The target is a HEPN domain-containing protein from Pectobacteriaceae.

Target sequence: MVNHNDFIKIAESLLLSEDEISIRTATSRAYYGMYHFAMNLVNNKVPKYDHKTVRGGVHERLTHYLMHDAAEVEGLDPVRLQKLAIKLKAAKRNRVVADYYISVNVPLSTAQETVLEVRSVSEIFNNE

Starting binder sequence: SKKEEKKILRKLIKAAKKAAKELGKGKKVNFKKFLKENGATLSSVGLSLSSSMASLESSTLTLTLKLITSFLKTKLKEAEAEEEEDQ

Computed backbone of the complex, before any changes:
Amino acid sequence: MVNHNDFIKIAESLLLSEDEISIRTATSRAYYGMYHFAMNLVNNKVPKYDHKTVRGGVHERLTHYLMHDAAEVEGLDPVRLQKLAIKLKAAKRNRVVADYYISVNVPLSTAQETVLEVRSVSEIFNNE
Amino acid sequence: SKKEEKKILRKLIKAAKKAAKELGKGKKVNFKKFLKENGATLSSVGLSLSSSMASLESSTLTLTLKLITSFLKTKLKEAEAEEEEDQ
């Protein structure tokens, strides 16, 4: 059994190697750490949306929900949820490059930034 | 300018190394001070960190400062390389 923090921890450890496959893997695991953190905040229930409102799968629906609807439904701070949604979307873009665009160079600083910001954002709701 | 960016990065690296040294002596409060004093400057070089990170356990904070320092050094190397290409 693992939790979202286990994904973040392995991402942080992988950055110590600094080779590109480790950098790409760290980027990917950091995203899923944040994704699972966000899913836990919403009790693993993300609404369906009209295709005019949201195009895509659960990742896109989750980002939209956090940005626009989750604060009222879940009783959470809308400013913190909007920060999470923005960072989740950015981390997703970096994950897509790391996982699928194998001919593109992934800079070490981009991976480091992603992992550090994922760690930072996952702590937003711990400090009331 | 690249010159100003490099100066900022060197200052941040010094601050991050100092914070890591003090944290190794059991001074968890100094990580909060590091974020308070340097948060805006870190954001200007592309790293937005939450003050909530100060609640991380000591071993995680130590690794976090190591990764922050490594990021800043990487950004400094990038700035140096860009300057050389421009000359």
């Amino acid at each position: 059994m693992v939790n979202h923090n286990d994904f973040i921890k392995i991402a942080e450890s992988l950055l110590l190697s600094e080779d590109e496959i480790s950098i790409r893997t760290a980027t990917s695991r950091a995203y899923y750490g944040m994704y699972h953190f966000a899913m836990n905040l919403v009790n693993n229930k993300v609404p369906k949306y009209d295709h005019k409102t949201v195009r895509g799968g659960v990742h896109e629906r989750l980002t939209h929900y956090l940005m626009h609807d989750a604060a009222e439904v879940e009783g959470l701070d809308p400013v913190r949820l909007q920060k999470l949604a923005i960072k989740l979307k950015a981390a997703k873009r970096n994950r897509v490059v790391a996982d699928y665009y194998i001919s593109v160079n992934v800079p070490l600083s981009t991976a480091q930034e992603t992992v550090l910001e994922v760690r930072s954002v996952s702590e937003i709701f711990n400090n009331e | 300018s690249k010159k100003e960016e490099k100066k900022i990065l060197r200052k941040l690296i010094k601050a991050a190394k100092k914070a890591a040294k003090e944290l190794g002596k059991g001074k968890k409060v100094n990580f909060k001070k590091f974020l308070k004093e340097n948060g805006a400057t870190l954001s200007s070089v592309g790293l937005s960190l939450s003050s909530s990170m100060a609640s991380l356990e000591s071993s995680t904070l130590t690794l976090t400062l190591k990764l922050i320092t490594s990021f800043l050094k990487t950004k400094l190397k990038e700035a140096e390389a860009e300057e050389e290409e421009d000359q």

Every structure and binding outcome here is a computed prediction, and none comes from an experiment.

## Variant 1

We begin with binder replacements L47->F, L63->R and E78->D, a combination predicted to be strongly deleterious. In the starting design, loop residue L47 rests against target E113 and L116, while on helix 4, L63 meets target L16 and E78 hydrogen-bonds to target S109. The shorter aspartate may not reach that serine, but the variant has no reliable placement to check. The start remains our working design.

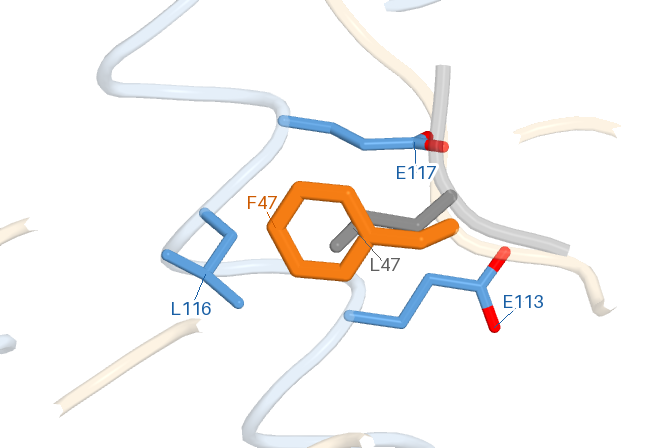
L47->F overlaid on the earlier pose near target E113, L116 and E117, with the old side chain gray, the new one orange and target residues blue. Dashes in these pictures mark polar contacts in a single prediction; the text goes by what most predictions agree on, which may be fewer bonds.

## Variant 2

For K2->F, S52->A and T74->S, the prediction is sharply deleterious. Binder K2 has no steady target contact. S52, on helix 3, hydrogen-bonds to the backbone of target E123, which alanine's side chain cannot do. T74, on helix 4, touches target L108 and S109 and hydrogen-bonds to Q112. The new complex is too uncertain to apportion blame.

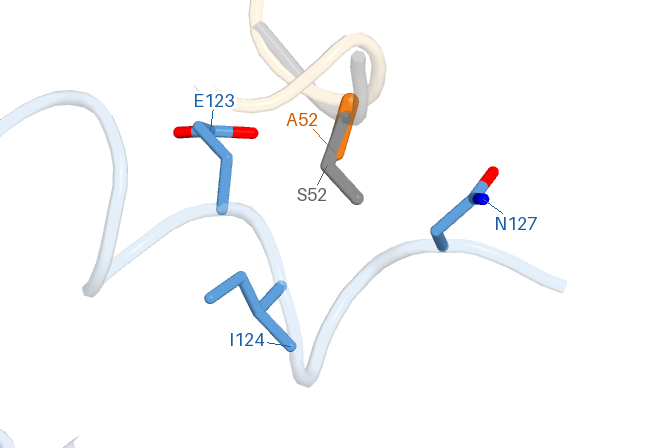
S52->A beside target E123, I124 and N127.

## Variant 3

Next come S48->R, S52->G and M53->K, together predicted to be highly deleterious. The backbone of binder S48 hydrogen-bonds to target E117, and M53 lies against target R119 and S120. Lysine would bring a positive charge beside that arginine, while glycine removes the S52 hydroxyl and may loosen helix 3. These are inferences, since no dependable pose emerges.

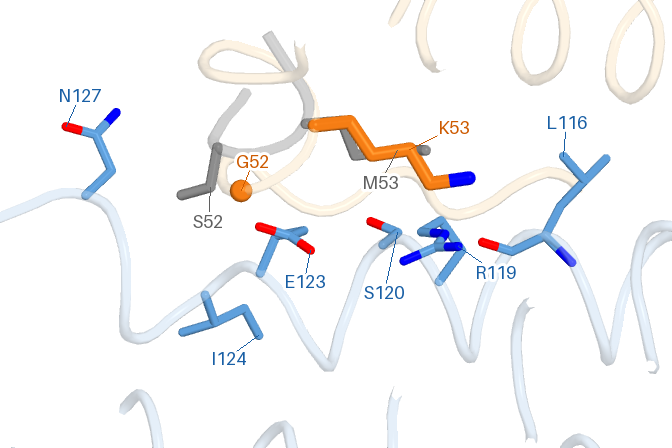
M53->K and S52->G overlaid on the earlier pose near target R119, S120 and E123.

## Variant 4

S48->W, L56->V and I68->K are also predicted to be very deleterious. Binder L56 reaches from a loop to target R119 and E123, and I68, on helix 4, helps cover target L116. The model cannot place the variant securely. One plausible cause is lysine's charge, which is costly to bury against a leucine.

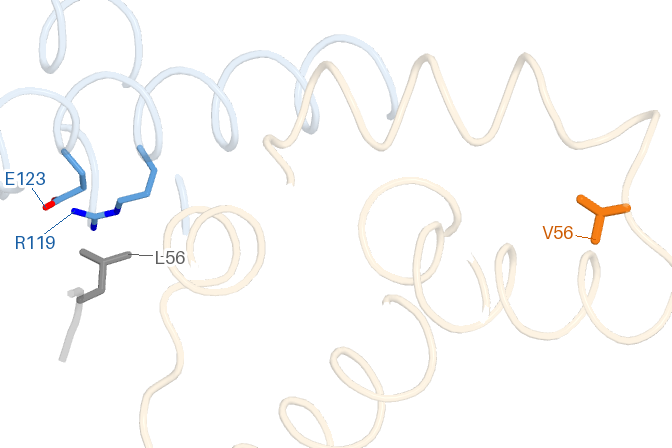
L56->V overlaid on the earlier pose near target R119 and E123.

## Variant 5

With K66->P, F71->W and E78->L, all on helix 4, we get a severely deleterious prediction. Binder K66 touches target L16, F71 spreads across target S109, Q112 and E113, and E78 hydrogen-bonds to that same serine. Proline tends to break helices, tryptophan needs more room, and leucine's side chain cannot hydrogen-bond. Any of these could explain why the docking becomes uncertain.

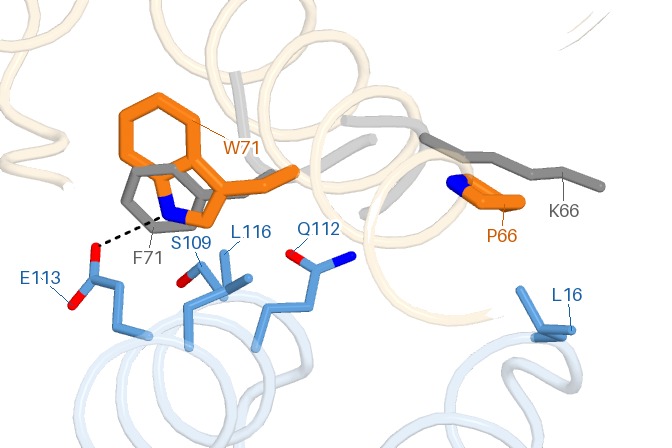
F71->W and K66->P with target L16, S109, Q112, E113 and L116.

## Variant 6

The set L49->G, L56->S and T74->K is predicted to be strongly deleterious. Binder loop residue L49 covers target L116, and L56 leans on target R119 and E123, so shrinking both strips away nonpolar surface. Lysine also puts a long chain where the compact T74 hydrogen-bonds to target Q112. No convincing complex results.

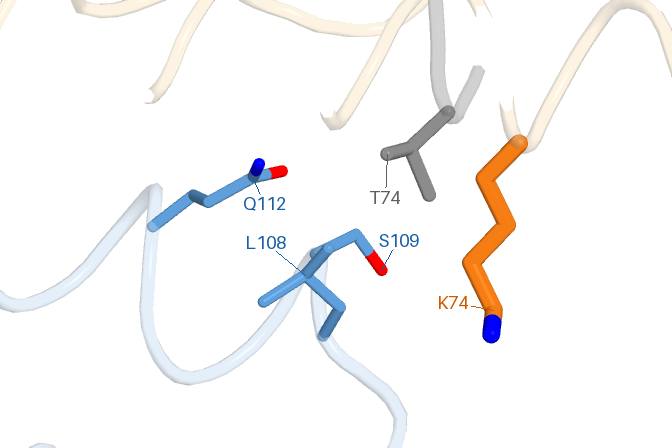
T74->K beside target L108, S109 and Q112.

## Variant 7

Combining L49->I, S50->A and L67->Q has a heavily deleterious predicted effect. Binder S50 hydrogen-bonds to target S120 through its backbone, which alanine could still do, and isoleucine keeps position 49 nonpolar. Suspicion falls more on glutamine, a polar substitute where L67, on helix 4, meets target E12, L15 and L116. Without a trustworthy pose, that remains a guess.

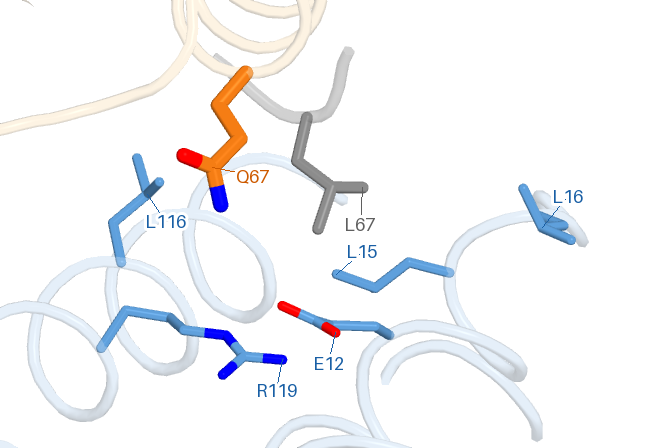
L67->Q among target E12, L15, L16, L116 and R119.

## Variant 8

Now take S51->T, S55->N and T74->S, which are predicted to be beneficial. On helix 3, binder position 51 has no steady target contact before or after, and N55 grazes target E128 as well as the E123 that serine brushed. S74 keeps the hydrogen bond to target Q112 and the contact with S109, but lets go of L108.

The surroundings shift too. Binder T60 takes over from L56 against target R119, and binder L67 leaves target E12 and L15 for Q112 and V115. The helix may be settling differently, though no single replacement can take the credit. T74->S also appears in variant 2, so its company matters. We carry all three forward as the working design.

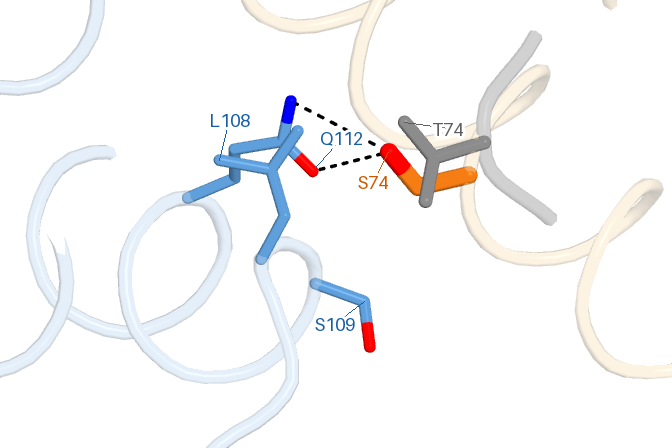
T74->S beside target L108, S109 and Q112.

## Variant 9

On this new background, L49->F, L56->Q and S74->A are predicted to be very deleterious. Alanine removes the hydroxyl linking binder S74 to target Q112. Phenylalanine may crowd target L116, which L49 covers, and glutamine makes the L56 contact with target E123 more polar. The variant's own contacts cannot be established.

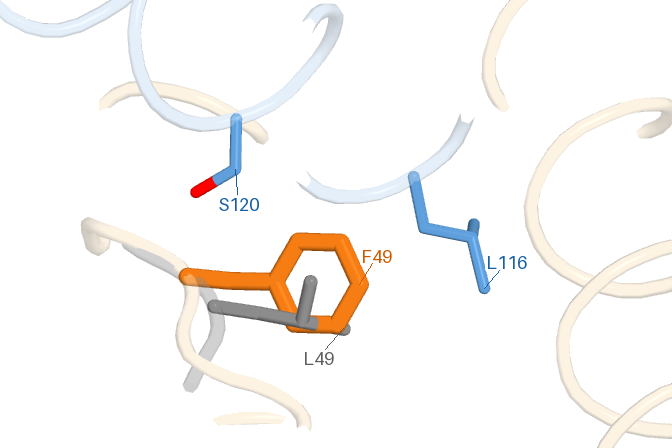
L49->F overlaid on the earlier pose near target L116 and S120.

## Variant 10

M53->N, L67->W and I68->D give a sharply deleterious prediction. Binder M53 lies on target R119 and S120, L67 on target Q112, V115 and L116, and I68 on L116 too. A bulky ring and a negative charge probably suit this nonpolar patch poorly, and asparagine lacks methionine's reach. The binder finds no well-defined position.

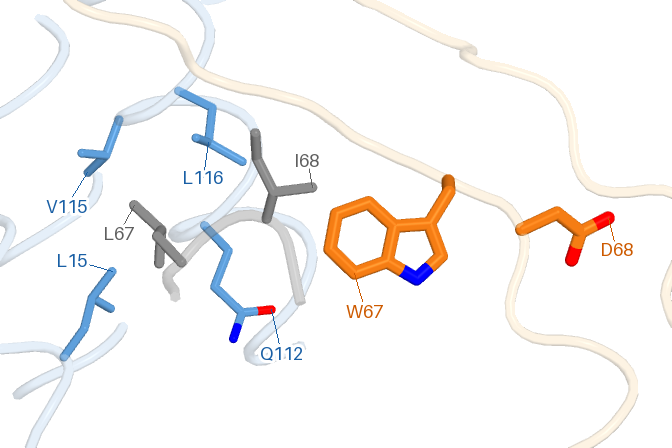
L67->W and I68->D overlaid on the earlier pose near target Q112, V115 and L116.

## Variant 11

Together, A54->G on helix 3 and L63->K and L65->I on helix 4 are predicted to be beneficial. None of these binder positions contacts the target steadily, either in the working design or after replacement, so contacts do not explain the gain. An effect on the binder's own shape is possible. All three join the working design.

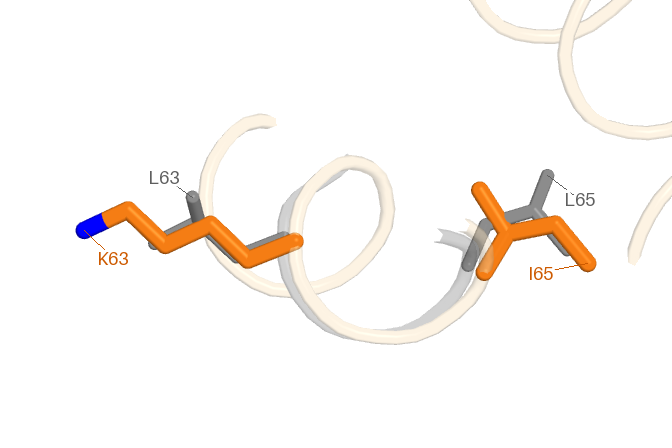
L63->K and L65->I, with no target residue close enough to be drawn.

## Variant 12

For S52->G, S58->P and K63->L, the predicted effect is strongly deleterious. Binder position 52 trades its contact with target E123 for a backbone hydrogen bond to E128. The restored L63 only skims target E12, and position 58 has no steady contact either way. Glycine and proline may disturb helices 3 and 4; a new hydrogen bond alone does not ensure a better design.

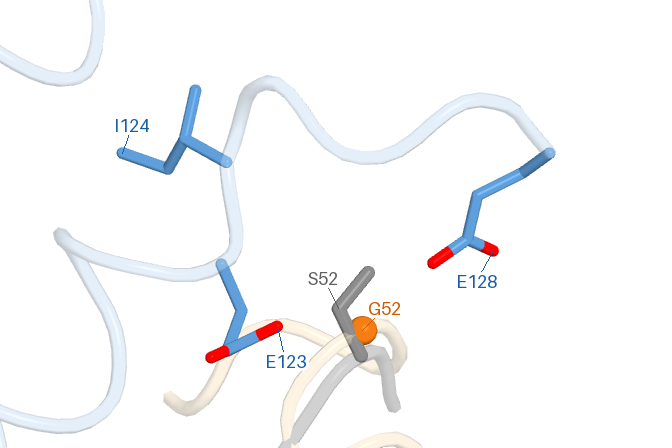
S52->G near target E123, I124 and E128.

## Variant 13

S52->T, L56->W and L67->F enlarge three binder side chains and are predicted to be highly deleterious. S52 and L56 both lie against target E123, while L67 fits against target Q112, V115 and L116. Crowding is a reasonable explanation, although the model offers no firm arrangement to confirm it.

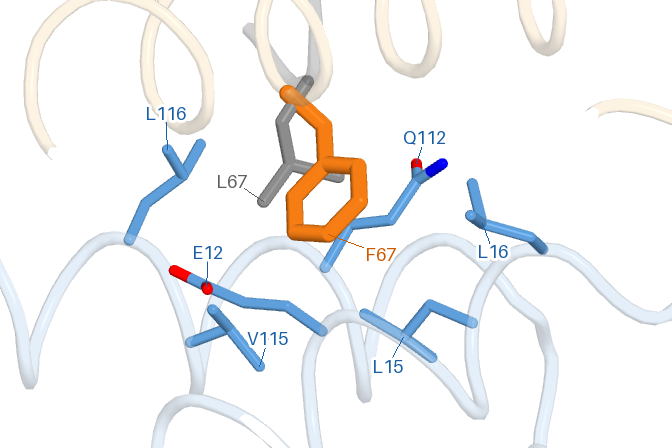
L67->F with target L15, Q112, V115 and L116.

## Variant 14

With L47->N, S70->Q and S74->L, the prediction is severely deleterious. Binder S70 and S74, a helical turn apart, both hydrogen-bond to target Q112. Leucine cannot supply that bond, and glutamine may be too long to preserve it. Asparagine also weakens the nonpolar cover that L47 gives target L116. The resulting placement is unreliable.

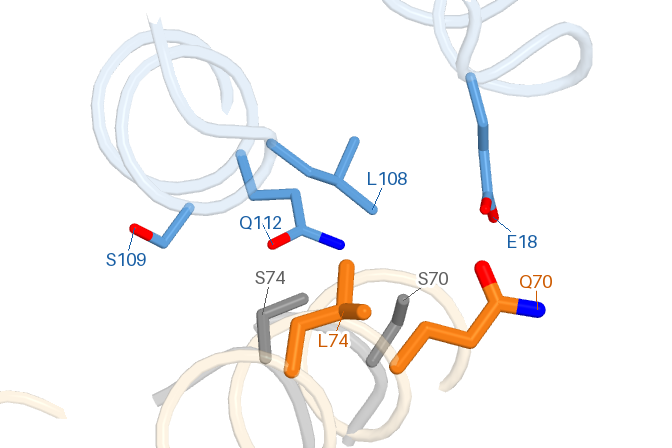
S74->L and S70->Q overlaid on the earlier pose near target L108, S109 and Q112.

## Variant 15

The replacements S52->F, N55->G and L67->V are predicted to be very deleterious. Binder N55 only brushes target E123, but S52 sits against it, perhaps leaving little room for a ring. Valine is nonpolar, yet may fall short of target V115 and L116, which L67 reaches. No secure pose separates these possibilities.

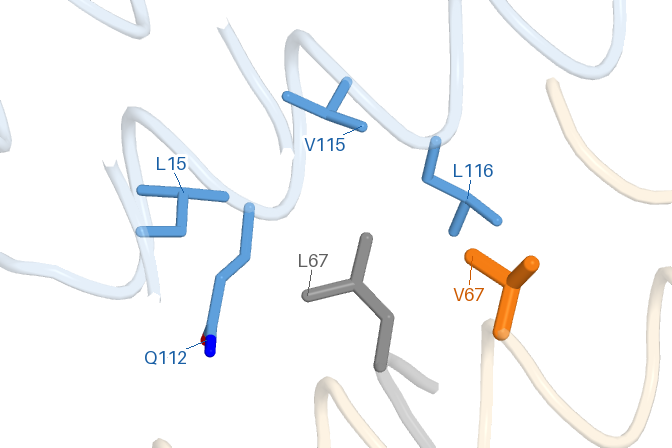
L67->V near target L15, Q112, V115 and L116.

## Variant 16

Bringing together L47->K, T64->V and S74->N is predicted to be heavily deleterious. Binder T64, on helix 4, makes only glancing contact with target L116. Lysine might pair with target E113, but adds charge where L47 also covers L116. Asparagine can hydrogen-bond, though perhaps not with the geometry S74 offers target Q112. The modelled complex is too doubtful to tell.

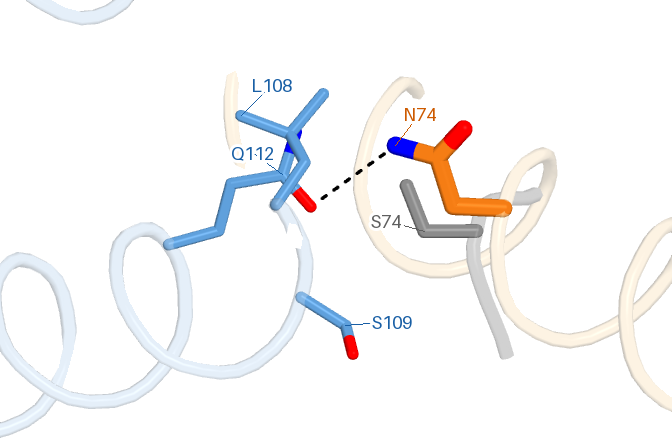
S74->N beside target L108, S109 and Q112.

## Variant 17

L49->Q, L67->W and S74->H yield a strongly deleterious prediction. Binder L49 and L67 both shield target L116, and here one turns polar while the other grows much larger. Histidine puts a ring where the small S74 meets target S109 and Q112. Poor fit is plausible, but the docking is unresolved.

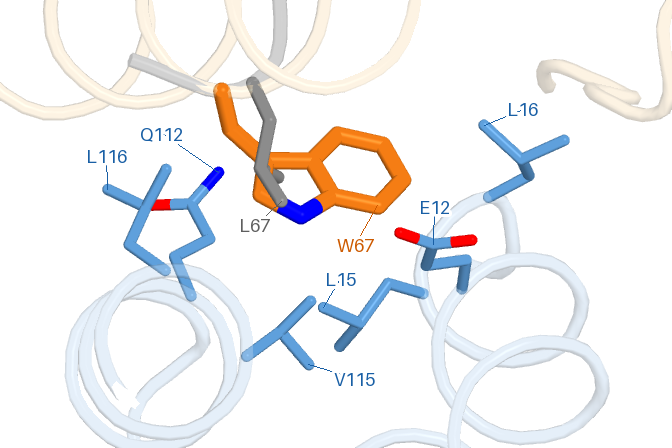
L67->W with target L15, Q112, V115 and L116.

## Variant 18

L49->M, F71->L and E78->D look chemically mild, yet are predicted to be sharply deleterious. Binder F71 spans target S109, Q112, E113 and L116, a surface leucine may not fill. Aspartate shortens the reach of E78 toward target S109, and methionine is more flexible than L49 against target L116. Again, no credible pose emerges.

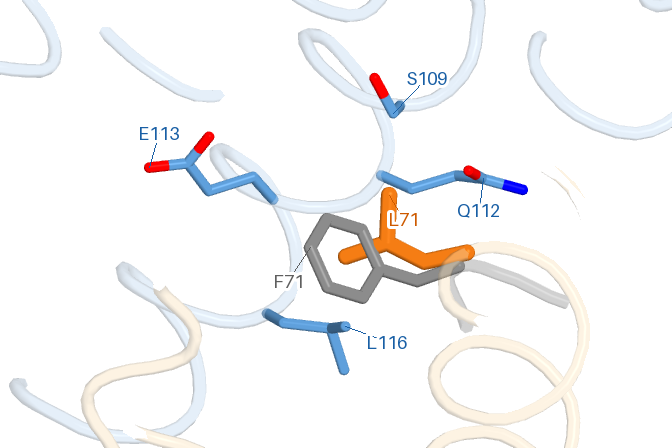
F71->L overlaid on the earlier pose near target S109, Q112, E113 and L116.

## What the predictions favor

The best design is variant 11, which carries S51->T, A54->G, S55->N, L63->K, L65->I and T74->S. It is predicted to improve on the start, and its interface is modelled with confidence.

Final binder sequence: SKKEEKKILRKLIKAAKKAAKELGKGKKVNFKKFLKENGATLSSVGLSLSTSMGNLESSTLTKTIKLITSFLKSKLKEAEAEEEEDQ

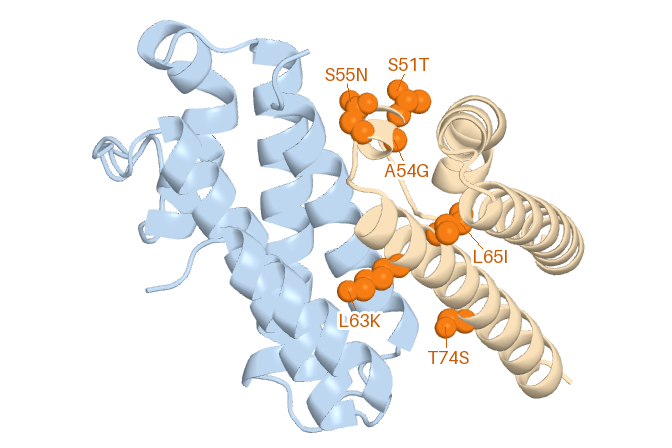
The final complex, with the target pale blue, the binder pale orange and side chains that differ from the start as orange spheres.

The predictions favor a nonpolar cluster around target L116, made of binder L47, L49, L67 and I68 and the aromatic F71. Beside it, they favor small hydroxyl side chains at binder positions 70 and 74 for target Q112, and the reach of glutamate at 78 for target S109, which binder K75 also touches.

Further along, the backbones of binder S48 and S50 hydrogen-bond to target E117 and S120. Binder M53 and T60 lie against target R119, while the small S52 and nonpolar L56 meet target E123.

Because replacements always come in groups, these preferences are inferences. They argue against charged or polar groups in the L116 cluster, resizing its side chains, large residues at 70 or 74, and proline in helix 4. Both predicted gains leave that cluster's residues and the hydroxyls facing target Q112 in place, and mostly alter positions with little or no target contact.